Substitutions in a minibinder against PhnN

The starting design is a 64-residue minibinder that lays two helices against ribose 1,5-bisphosphate phosphokinase PhnN from Gammaproteobacteria. All structures and binding effects here are computed predictions, not experimental findings.

Target sequence: MSESRLANTVPNGRLIYVIGASGSGKDSLITYARCALKADHLCCFAHRYITRAANSGGENHVELSELEFEQRVKQGFFSMWWKSNGHLYGVGLEIDYWLEKGVTVIVNGSRAYLSEAIKRYPSLQPLLIDVDPEVLRDRLIKRGRETPHEIDQRVDRAMQYTNFDHLLISRIENNRSLEYAGDKILKFIVGE

Starting binder: MKTKSISSKKELRALIKEILRKMRTAGKELRRKQYELLKQAHAAYEAMLNGVKKPFTFDISLIQ

On the binder's first helix, R13 hydrogen-bonds to the backbone of target L167, I16 and L20 rest on target L168 and S123, and R24 pairs with target E192. On its second helix, R31, R32 and Y35 gather around target V10, while L38, K39 and H42 surround target P122. Binder Y45 and L49 reach the loop at target N163. This design is the first incumbent, and each mutant is built on whichever is then best.

The binder bearing L to N at position 20 and R to F at position 32 is predicted to engage the target far less tightly than the incumbent. It finds no reliable pose. A polar amide may spoil the packing against target S123, or a rigid ring may fit poorly beside target V10.

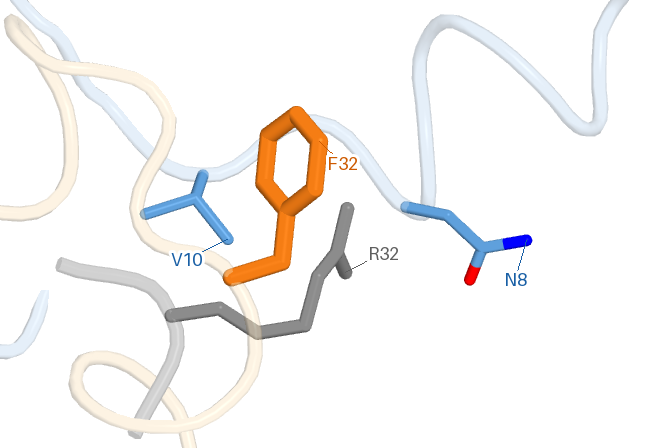
R to F at position 32, overlaid on the earlier pose, with the old side chain gray, the new one orange, and target N8 and V10 blue. These views use one predicted model apiece and draw its polar contacts as dashes; the text counts only contacts that most of the models share.

Next come M to A at position 23 and L to V at position 38. Predicted binding is enhanced, and this mutant becomes the incumbent. The methionine had no stable contact, whereas alanine grazes target N12; valine keeps target P122 but loses S123. The binder shifts, so that its K9 pairs with target D165 and its L12 and I16 meet target L167. Less bulk may allow this settling.

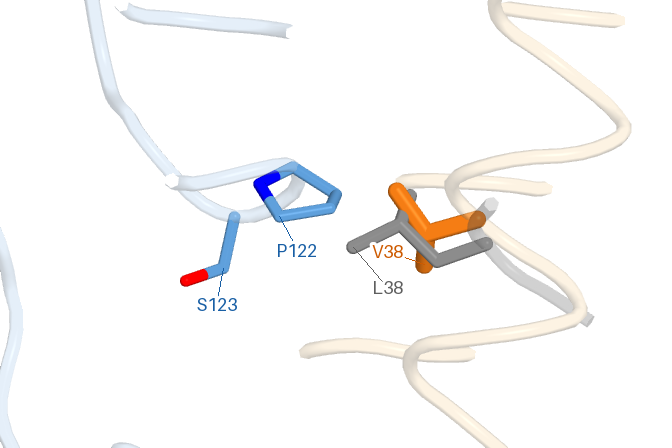
L to V at position 38, with target P122 and S123.

With R to Y at position 31 and H to Y at position 42, modelled engagement is greatly reduced. No convincing placement emerges. The original residues hydrogen-bond to the target backbone at P11 and P122, respectively, and tyrosines probably cannot reproduce that geometry.

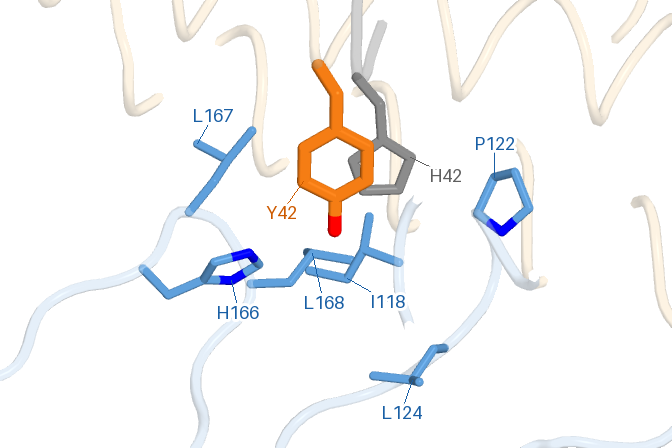
H to Y at position 42, with target I118, P122 and L168.

In silico, the affinity of the mutant with V to L at position 38 and H to Q at position 42 declines steeply. Its pose is unresolved. Since the starting design accommodates leucine, suspicion falls on glutamine, which can hydrogen-bond but lacks the ring that sits among target I118, P122 and L168.

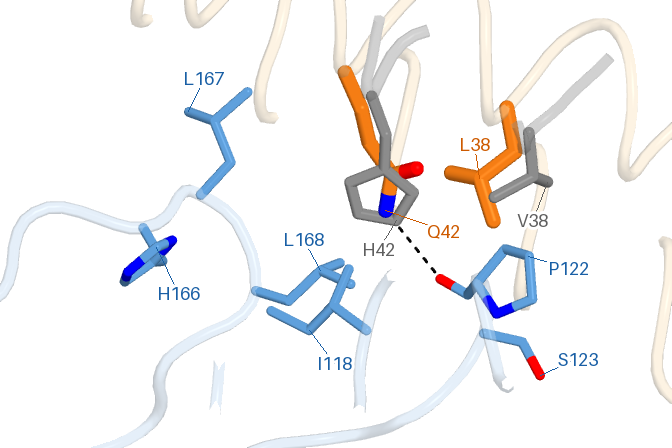
H to Q at position 42 and V to L at position 38, with target I118, P122 and S123.

The binder bearing I to A at position 16 and K to R at position 39 is predicted to hold far less tightly than the incumbent. It has no dependable pose. Alanine would withdraw nonpolar bulk from target L167 and L168, a plausible cost, although the change beside target P122 may contribute.

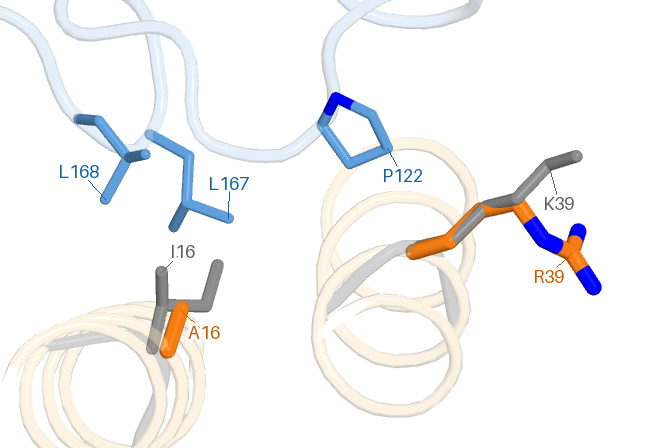
K to R at position 39 and I to A at position 16, overlaid on the earlier pose, with target P122, L167 and L168.

Here we examine I to L at position 16 with V to L at position 38. Computed binding improves, and both are carried forward. Binder L16 keeps target L167 and L168, and binder L38 regains target S123. Binder L20 reaches target Q125, while binder A23 meets target V10 and hydrogen-bonds through its backbone to target N12. These gains apparently outweigh the second helix's losses around target V10 and P11. The result also strengthens the case against the earlier glutamine.

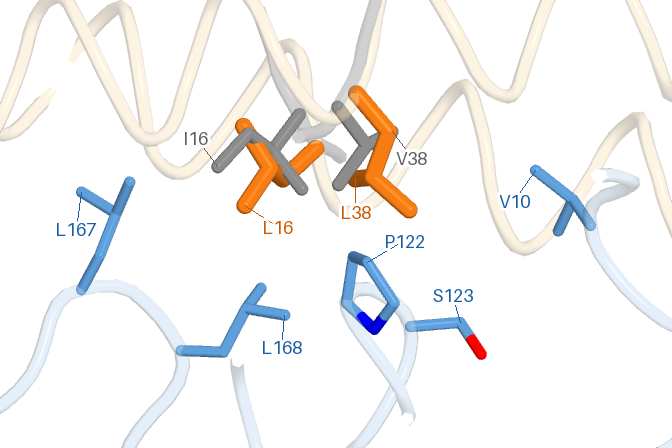
I to L at position 16 and V to L at position 38, with target P122, S123, L167 and L168.

The effect of K to A at position 9 and L to K at position 16 is a large drop in predicted engagement. The binder cannot be placed with confidence. One substitution removes the salt bridge to target D165, and the other puts a charge against target L167 and L168, where shedding its water would probably be costly.

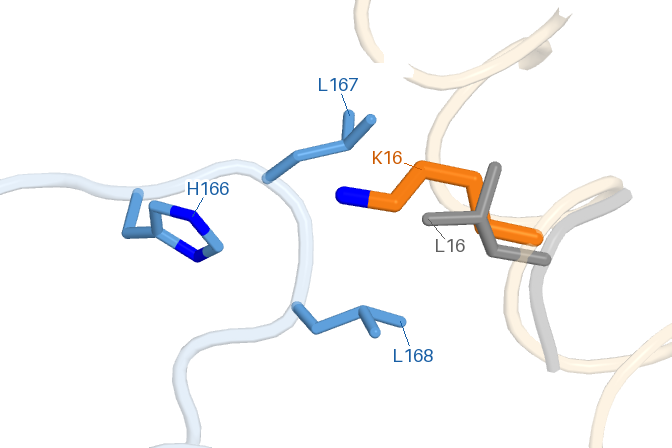
L to K at position 16, overlaid on the earlier pose, with target H166, L167 and L168.

For A to V at position 23 and A to L at position 26, computed affinity falls far below the incumbent's. No clear pose results. Both alanines lie near target N12, and binder A23 also touches target V10, so larger side chains may prevent a close approach to this loop.

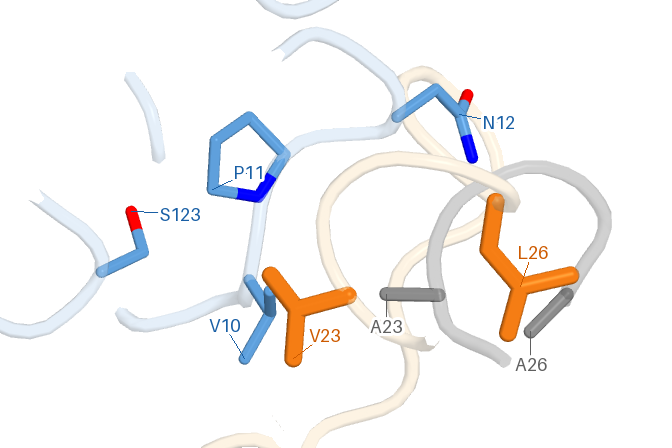
A to V at position 23 and A to L at position 26, overlaid on the earlier pose, with target V10, P11 and N12.

The mutant with A to M at position 23 and Q to Y at position 34 is expected to bind much more weakly. Neither new side chain finds a lasting partner, whereas the alanine rested on target V10 and the glutamine brushed it. The bond to target N12 from position 23 goes, as does binder R24's salt bridge to target E192. New second-helix contacts around target V10 evidently do not compensate.

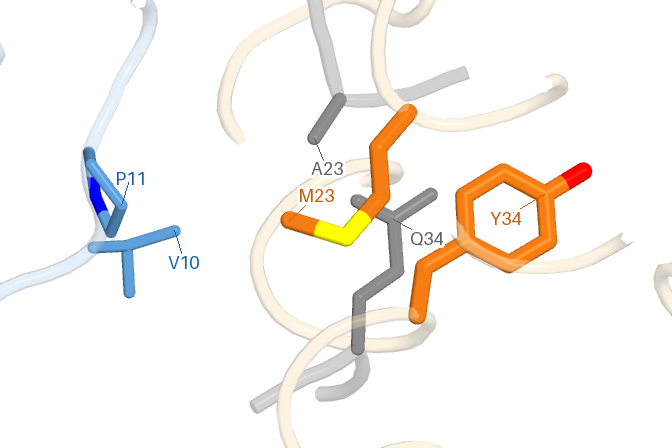
A to M at position 23 and Q to Y at position 34, with target V10 and P11.

Now take R to V at position 24 and A to L at position 26. Predicted binding is greatly diminished, leaving no trustworthy pose. Valine cannot supply arginine's salt bridge to target E192 or its hydrogen bond to the target N12 backbone. Leucine at 26 appears in another heavy loss, however, and may share the blame.

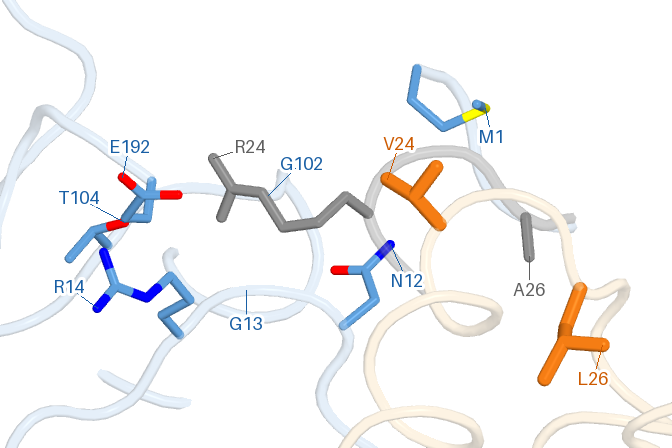
R to V at position 24 and A to L at position 26, with target N12, R14 and E192.

With R to F at position 13 and Y to T at position 35, modelled engagement is sharply reduced. The placement is again uncertain. Phenylalanine cannot donate arginine's hydrogen bond to the target L167 backbone, and threonine is probably too short to span target N8, T9 and P122 as tyrosine does.

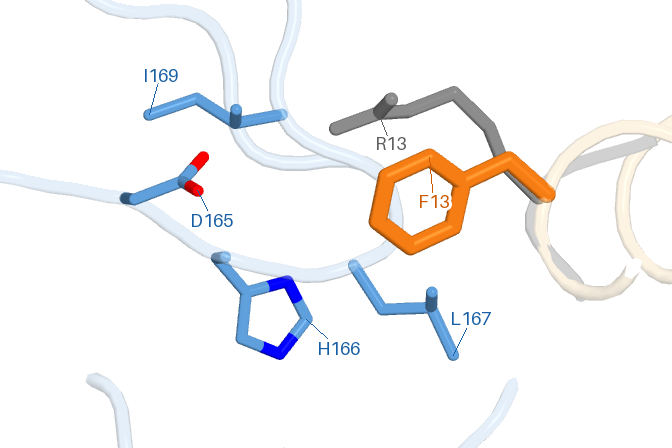
R to F at position 13, overlaid on the earlier pose, with target D165, H166 and L167.

In silico, A to M at position 23 with K to R at position 39 lowers affinity relative to the incumbent. Arginine sits more fully on target P122 and bonds to the target K119 backbone. But methionine only skims target V10 and P11, and binder R24 again loses target E192. That loss recurs with methionine, suggesting that bulk at 23 displaces its neighbour.

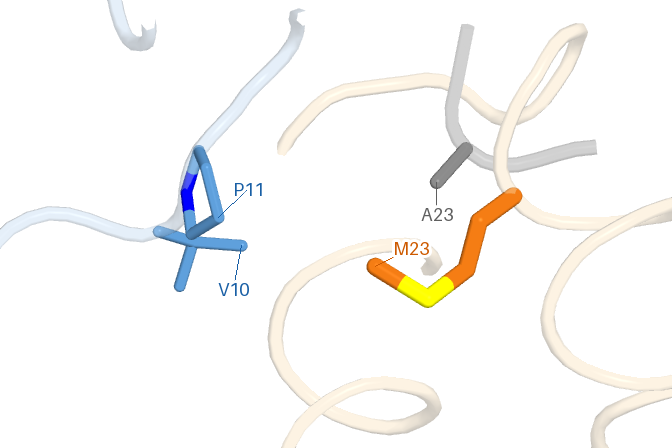
A to M at position 23, with target V10 and P11.

The binder bearing L to A at position 16 and A to I at position 41 is predicted to engage more tightly, and becomes the incumbent. Position 16 gives up target L168 but keeps L167, against which the new isoleucine now presses where alanine hardly reached. The first helix sheds some packing, while binder K28 gains a salt bridge to target E100 and binder R31 recovers the target P11 backbone. Alanine at 16 accompanied a heavy loss earlier, so isoleucine may be supplying the missing bulk from the other helix, though neither substitution is tested alone.

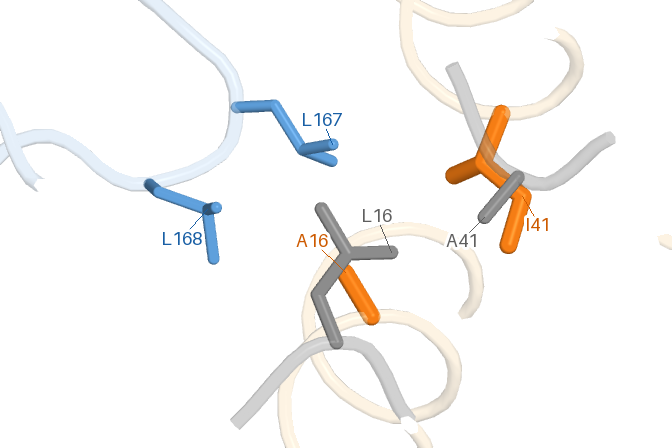
L to A at position 16 and A to I at position 41, with target L167 and L168.

Consider Y to M at position 35 and H to L at position 42. Computed binding is much diminished. Methionine retains target V10 and leucine retains target P122 and L167, but the rings' hydrogen bonds to the target backbone at P11 and P122 disappear, along with binder K28's salt bridge. Nonpolar contact alone seems insufficient here.

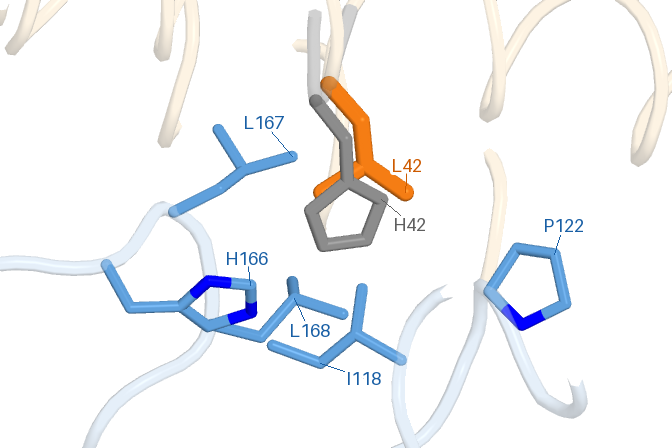
H to L at position 42, with target I118, P122 and L167.

The effect of R to K at position 13 and K to Y at position 28 is reduced predicted engagement. Lysine at 13 trades backbone hydrogen bonds at target H166 and L167 for a salt bridge to target D165. Tyrosine stays on target V10 but loses target E100 and the N8 backbone. Either exchange could explain the decline.

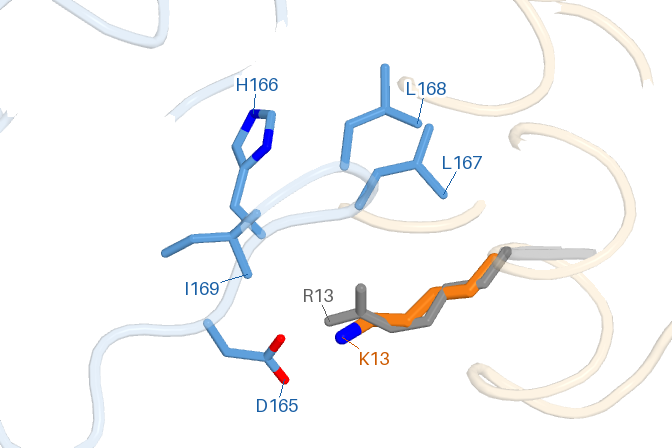
R to K at position 13, with target D165, H166 and L167.

The best design overall carries I to A at position 16, M to A at position 23 and A to I at position 41. It is predicted to bind far better than the start, with a confidently modelled interface.

Final binder: MKTKSISSKKELRALAKEILRKARTAGKELRRKQYELLKQIHAAYEAMLNGVKKPFTFDISLIQ

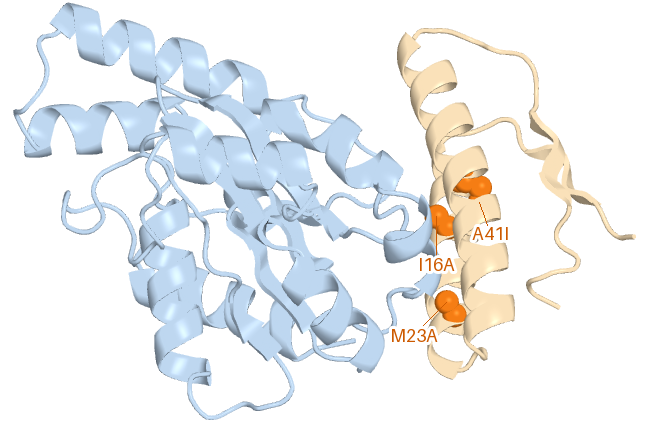
The final complex, with the target pale blue, the binder pale orange and side chains that differ from the start as orange spheres.

The predictions favor a binder that covers the target's nonpolar loop residues while hydrogen-bonding to the adjacent backbone: R31 and Y35 at target V10 and P11, H42 at target P122, and R13 at target L167. Binder L20 and L38 add packing near target S123, and binder K9, R24 and K28 offer positive charges to target D165, E192 and E100. The models also prefer a small residue at binder position 23 and an aliphatic side chain reaching target L167 from position 16 or 41. Because substitutions come in pairs, individual roles remain inferences, but the pattern argues against bulk at binder positions 23 and 26, charge at 16, and replacing the side chains that bond to the target's backbone, especially H42.